# Mutating a minibinder against a DUF934 domain-containing protein

The site on this DUF934 domain-containing protein from Labrys posed a mixed chemical problem. Its aromatic side chains lay among numerous arginines and a few acidic residues, so a binder had to cover nonpolar surface while accommodating charges of both signs.

Target sequence: MPLWKNGRFEADIYTLARDEDALPDGAVIVSLKRFLAEKDSLAARNTPVGVVLQPADDIELLAETLPNLPLLALAFPKFGDGRAFSLARIARERYGFSGELRAVGDILFDRIAYMIRCGFDALDISNGPTLAALEAGKVPISHKRYQPTGSDAAKADKLKPWRRLG

Starting minibinder, 81 residues: HHHGEVSEEELERLEREVEELIEELIREQEEKGEEDDELKLLAELFKMFIKDYENGYITAEDLYHDLQFIKEDLEDFKAQQ

Structure prediction before any mutation:
Amino acid sequence: MPLWKNGRFEADIYTLARDEDALPDGAVIVSLKRFLAEKDSLAARNTPVGVVLQPADDIELLAETLPNLPLLALAFPKFGDGRAFSLARIARERYGFSGELRAVGDILFDRIAYMIRCGFDALDISNGPTLAALEAGKVPISHKRYQPTGSDAAKADKLKPWRRLG
Amino acid sequence: HHHGEVSEEELERLEREVEELIEELIREQEEKGEEDDELKLLAELFKMFIKDYENGYITAEDLYHDLQFIKEDLEDFKAQQ
Repeated sequence: MPLWKNGRFEADIYTLARDEDALPDGAVIVSLKRFLAEKDSLAARNTPVGVVLQPADDIELLAETLPNLPLLALAFPKFGDGRAFSLARIARERYGFSGELRAVGDILFDRIAYMIRCGFDALDISNGPTLAALEAGKVPISHKRYQPTGSDAAKADKLKPWRRLG
Repeated sequence: HHHGEVSEEELERLEREVEELIEELIREQEEKGEEDDELKLLAELFKMFIKDYENGYITAEDLYHDLQFIKEDLEDFKAQQ
């Protein structure tokens, strides 16, 4: 799946593993349930392990893990479910998560600017219209208004660090 | 007083504040004959978070935090008007 990061498409080194599958070599993303159940074997790996949360998952179960977690993925399983936005804010603001915060699932183009605002800095784009818009060079942020030069750029630069990476 | 908990009254006040701010900004855009995609998105997100809360998907504290976040965006939008 195309990974959108740092304002461009990038290679993805992670494999999103299903719970029923044996883990491949290399960097993997596992469910919260699997992460908790296989903690010791995952800690023994020499490659990165990320965690994906579904909207109903309890992020507090990762409170002690988040400071050292290289990647947290949050799933958008359907239109109209805002819990992944809430979880992103919680991860960044409450837990101080500083790793890669990845949006997965149904990512709509008009939501990308807000996802970045919430703390997402990587997007796993599987939605055809969203992919086409990004490949065509559409900017996720609105461009309809005249904006003063300089001051808006300075404001954007002073936003939280994870926004500058997006 | 509270030790980190959100009262129902505080949540209802914030909800009304955000709703009124959205309505004010929409009216101002209509008076100018303008339409702003960010404002429309924030209005949609407001409805979505309220619905999540009403469905029991998020707590009152989660809703309060989400609405404060939207309010910050709306106030930034307003300051640029």

All structures and binding effects described here were predicted by computation, and none was measured. Each step mutated the parent sequence, meaning the best design at that point. Mutated positions always belong to the binder.

## Step 1: E38Y, L42W, F49I and H65A

Leu42 rested on target Tyr114, and Phe49 on target Gly82 and Phe85, while Glu38 and His65 only grazed target Arg145 and Arg89, respectively. The variant was far inferior by the score. It had no reliable pose, leaving the responsible mutation unidentified.

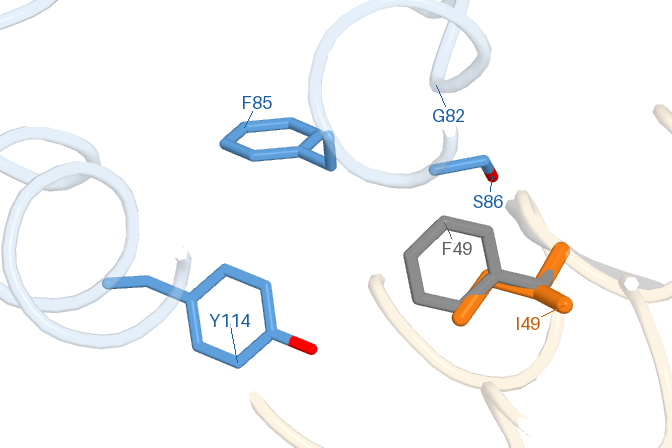
F49I overlaid on the parent's pose near target Gly82, Phe85 and Tyr114, with the old side chain gray, the new one orange and the target blue. Only one of the repeated predictions is pictured each time, with dashes for its possible hydrogen bonds; the text goes by what most predictions agree on, which may be fewer bonds.

## Step 2: D36E and F69V

Asp36 had no steady partner, whereas Phe69 lay against target Arg89, Tyr114, Arg117 and Cys118. The modelled interface deteriorated sharply, and placement became uncertain. Valine may have been too short to span those residues, although D36E could have contributed.

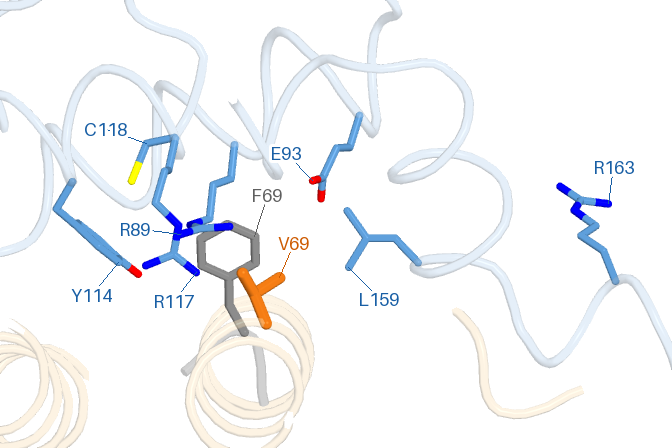
F69V with target Arg89, Tyr114, Arg117 and Cys118.

## Step 3: H65R

His65, on helix 3, made only marginal contact with target Arg89. This variant was inferior by the score. Arg65 met target Ile90 and approached the like charge of Arg94. The binder shifted, gaining a salt bridge from Glu38 to target Arg117 but pulling Phe69 off target Tyr114 and Arg117. In this setting, repulsion may have disturbed the packing.

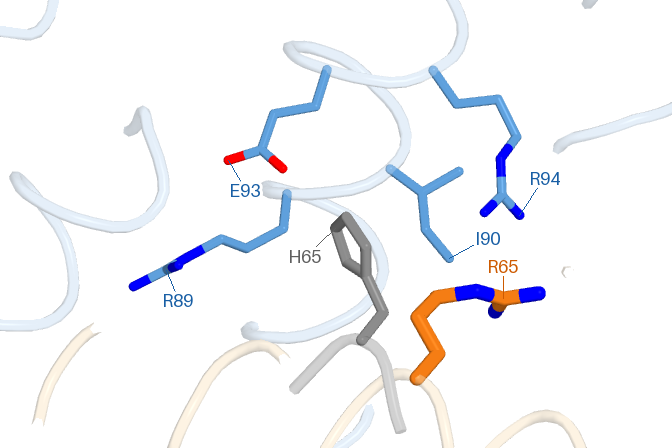
H65R with target Arg89, Ile90, Glu93 and Arg94.

## Step 4: E61K and D66S

Glu61 lacked a consistent contact, while Asp66 lay against target Ser86 and hydrogen-bonded to it. The modelled interface deteriorated. Neither new residue engaged the target, although binder Asp73 gained a hydrogen bond to target Tyr114. Losing the Ser86 contact was the likelier, though unproven, cause.

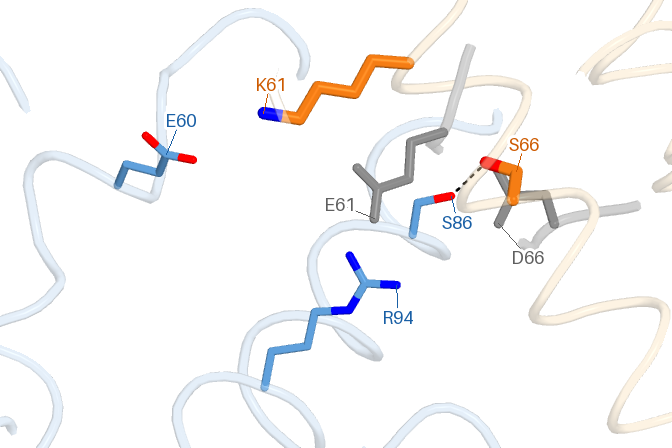
D66S and E61K with target Glu60, Ser86 and Arg94.

## Step 5: E35D, E44R, L45V and I58E

Leu45 covered target Phe85 and Tyr114, and Ile58 touched target Arg83. Glu44 sat near the similarly charged target Asp110, and Glu35 had no stable partner. By the score, the result was much inferior, with no dependable pose. Shortening Leu45 and charging position 58 could each have removed nonpolar packing.

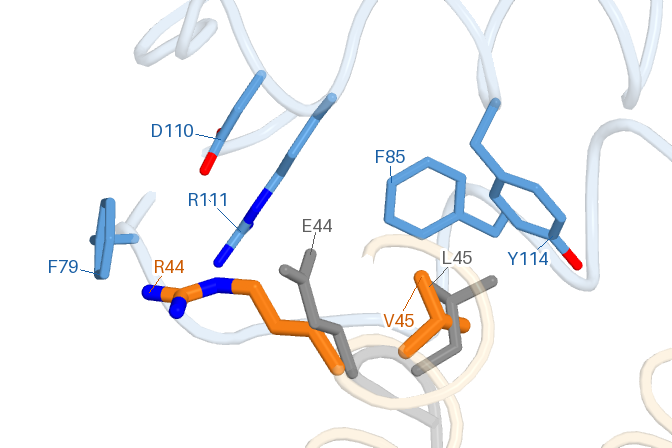
E44R and L45V with target Phe85, Asp110, Arg111 and Tyr114.

## Step 6: D52N

Asp52, on helix 2, hydrogen-bonded to the backbone of target Gly82, close to the negative charge of target Asp81. The variant was superior by the score and became the parent sequence. Asn52 bonded to the Asp81 backbone instead, and the neutral amide probably relieved repulsion while preserving polar contact. Binder Asp62 also gained a salt bridge to target Arg94, and binder Ile70 reached target Tyr114.

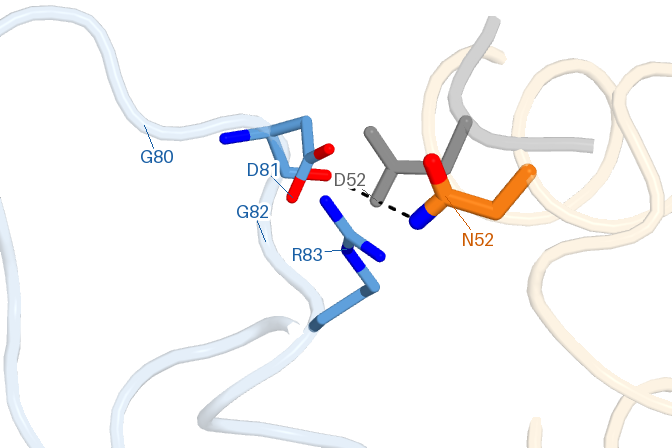
D52N with target Gly80, Asp81, Gly82 and Arg83.

## Step 7: E38Y, L42F, D73Q and D76Y

In the new parent, Glu38 hydrogen-bonded to target His143, and Leu42 had no steady contact. Asp73 and Asp76 formed salt bridges with target Arg117 and Arg145, respectively. A large deterioration of the modelled interface followed, without a trustworthy pose. Removing three acids facing a basic region was a plausible cause.

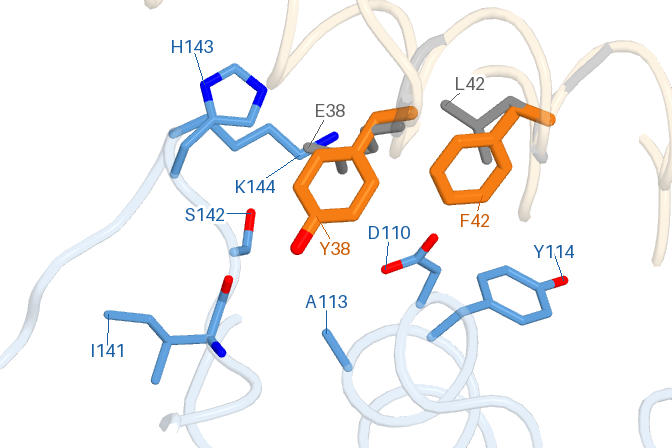
E38Y and L42F overlaid on the parent's pose near target Tyr114, His143 and Lys144.

## Step 8: D36R, E38D, D73E and D76E

Asp36 and Glu38 both hydrogen-bonded to target His143, while Asp73 and Asp76 held their salt bridges. The variant proved inferior by the score. Both bridges survived, but the His143 hydrogen bonds did not. The pose moved, separating binder Phe69 and Ile70 from target Tyr114 and breaking the Asn52 hydrogen bond. Keeping the acids' charges while altering their reach was apparently insufficient here.

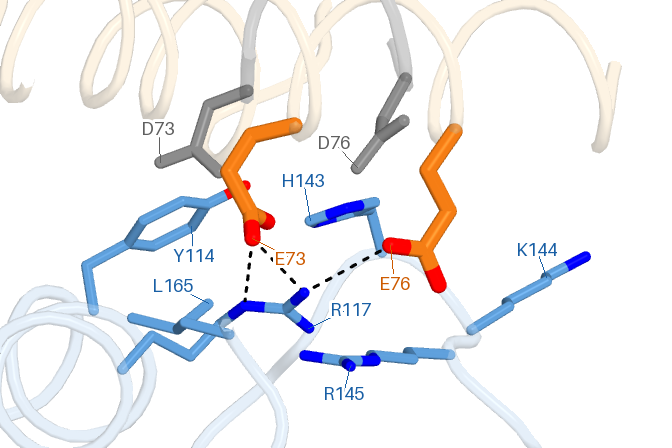
D73E and D76E with target Arg117, Lys144 and Arg145.

## Step 9: D36S, L41F, F49V and E72L

Asp36 bonded to target His143, Leu41 touched target Arg111, Phe49 lay on target Phe85, and Glu72 paired with target Arg117. The modelled interface deteriorated greatly. In a shifted pose, Phe41 reached target Phe79, Phe85, Arg111 and Tyr114, but Ser36 and Leu72 lost contact and Val49 merely brushed target Ser86. Those losses may have outweighed the added packing.

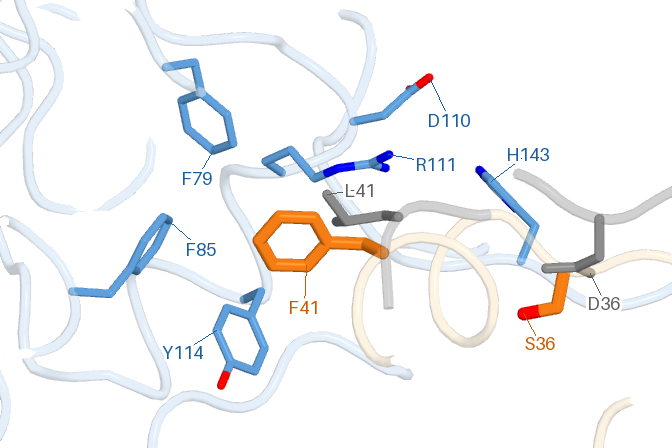
L41F and D36S with target Phe85, Arg111, Tyr114 and His143.

## Step 10: L41F and F69L

Leu41 contacted only target Arg111, while Phe69 lay among target Arg89, Tyr114, Arg117 and Cys118. The modelled interface improved, and both mutations were carried forward. Leu69 retained the same partners, and Phe41 added target Phe85 and Tyr114. Broader aromatic packing was a reasonable explanation, but neither mutation was tested alone.

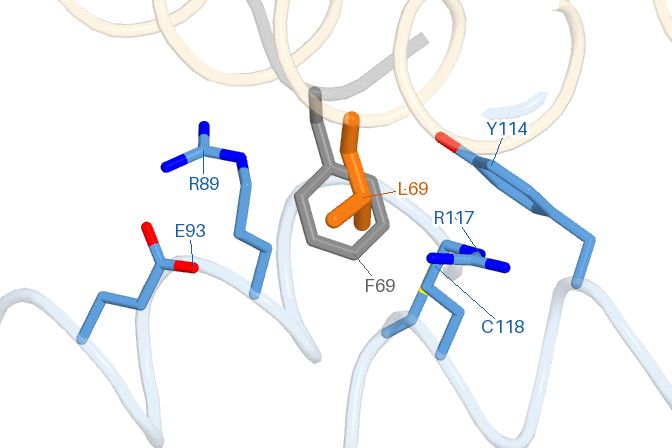
F69L with target Arg89, Tyr114, Arg117 and Cys118.

## Step 11: E34K and H65R

Glu34 had no lasting contact, and His65 now rested on target Arg89. The score was essentially unchanged, so the parent sequence was retained. Lys34 found no partner, while Arg65 formed a salt bridge with target Glu93, unlike in step 3. Loss of the contact between binder Gln80 and target Lys144 may have offset this gain.

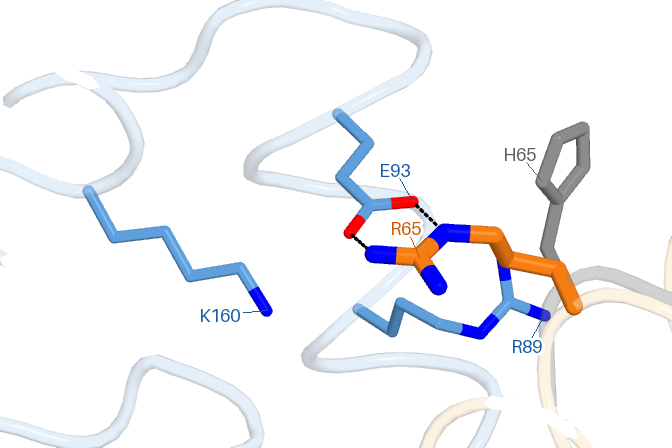
H65R with target Arg89 and Glu93.

## Step 12: M48F, N52D, E61D and L69M

Met48 touched target Asp81, Asn52 bonded to that residue's backbone, Leu69 held its earlier contacts, and Glu61 had none. This combination was markedly inferior by the score. Phe48 moved to target Gly80, Met69 lost target Arg89, and Asp61 remained unengaged. Asp52 restored the like-charge pairing with target Asp81, which step 6 suggested was part of the cost.

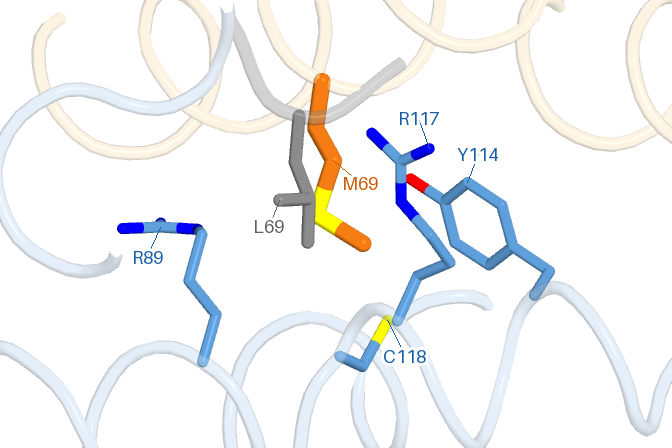
L69M with target Arg89, Tyr114, Arg117 and Cys118.

## Step 13: E38K, F41H, Y57M and D62Y

Glu38 skimmed target Asp110 and Ala113, Phe41 covered target Phe85, Arg111 and Tyr114, and Tyr57 lay on target Arg83. Asp62 formed a salt bridge with target Arg94. The modelled interface deteriorated severely, and the binder could not be placed confidently. A more polar ring at 41 and the missing acid at 62 were both possible causes.

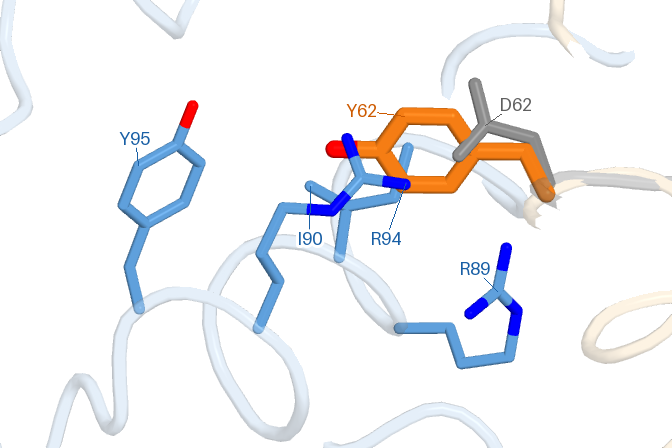
D62Y overlaid on the parent's pose near target Arg89, Ile90 and Arg94.

## Step 14: D66Y

Asp66 hydrogen-bonded to target Ser86 and now also formed a salt bridge with target Arg89. The mutant was far inferior by the score and yielded no credible pose. Tyrosine removed the charge and probably crowded the site. Together with D66S, this pointed to a preference for a compact acid.

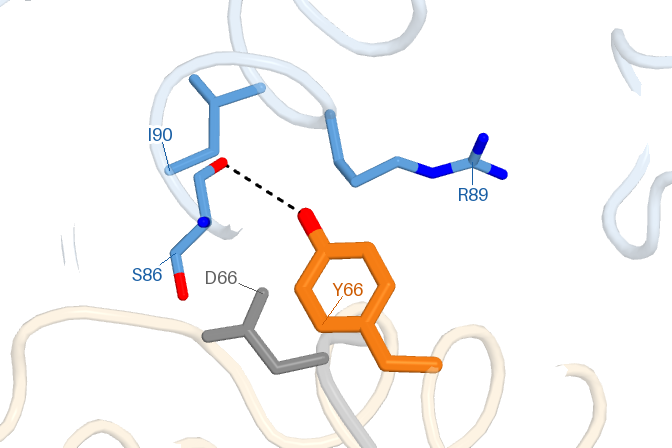
D66Y with target Ser86, Arg89 and Ile90.

## Step 15: E44R, F49L, H65R and I70V

Glu44 formed a salt bridge with target Arg111, while Phe49, His65 and Ile70 lay against target Phe85, Arg89 and Tyr114, respectively. The variant was superior by the score and became the parent sequence. Arg65 paired with target Glu93, Val70 kept its contact, and binder Asp62 gained a bridge to target Arg89. However, Arg44 faced a like charge in Arg111, and Leu49 scarcely reached target Ser86. Because the Glu93 bridge had brought no net gain in step 11, the contacts did not fully explain the improvement.

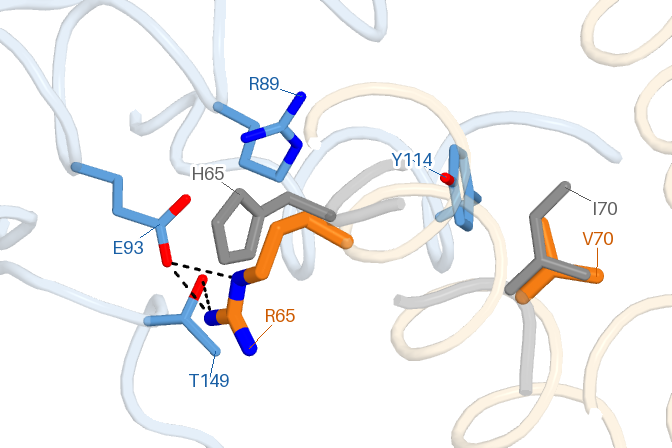
H65R and I70V with target Arg89, Glu93 and Tyr114.

## Step 16: F41A, N52E, Y57R and A79P

Phe41 covered target Phe85, Arg111 and Tyr114, Asn52 bonded to the target Asp81 backbone, Tyr57 touched target Arg83, and Ala79 grazed target Lys144. The modelled interface deteriorated substantially, leaving no reliable pose. Lost aromatic packing, like charges at 52 and 57, and a helix-disrupting proline could all have contributed.

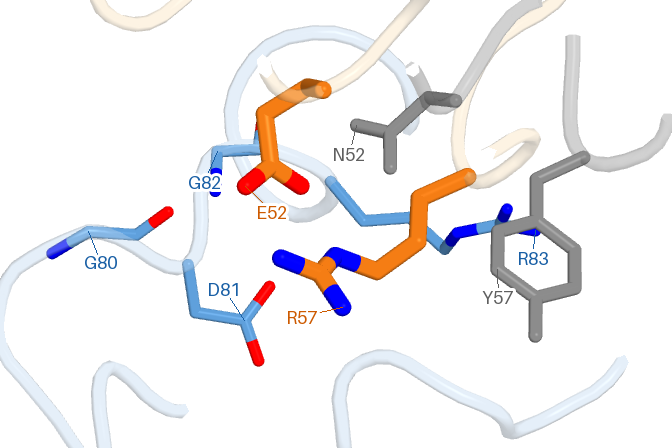
N52E and Y57R with target Gly80, Asp81, Gly82 and Arg83.

## The resulting design and the target's preferences

The best design came from step 15 and carried L41F, E44R, F49L, D52N, H65R, F69L and I70V. It was far superior to the start by the score, with a confidently predicted interface.

Final sequence: HHHGEVSEEELERLEREVEELIEELIREQEEKGEEDDELKFLARLFKMLIKNYENGYITAEDLYRDLQLVKEDLEDFKAQQ

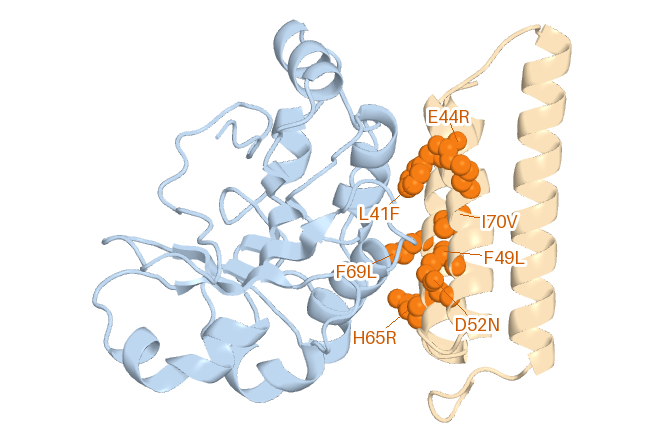
The final complex, with the target pale blue, the binder pale orange and side chains differing from the start as orange spheres.

The predictions favored a nonpolar center over target Phe85 and Tyr114, supplied by binder Phe41 and Leu45 and flanked by Leu42, Leu69 and Val70. Leucine or phenylalanine suited position 69, whereas valine and methionine appeared only in much poorer combinations. Beside target Asp81, they favored a neutral hydrogen-bonding amide at binder position 52.

Around this center, the preferred designs placed acids against the target's arginines: binder Asp62 against Arg89 and Arg94, Asp66 against Arg89 and Ser86, and Glu72, Asp73 and Asp76 against Arg117. Binder Arg65 appeared acceptable when it reached target Glu93, and the value of binder Arg44 remained unresolved.

The clearest changes to avoid, supported by single mutations, were an acid at position 52 and a bulky, uncharged ring at 66. Less directly, the predictions argued against stripping acids from helix 3 or shrinking the side chains at 41 and 45.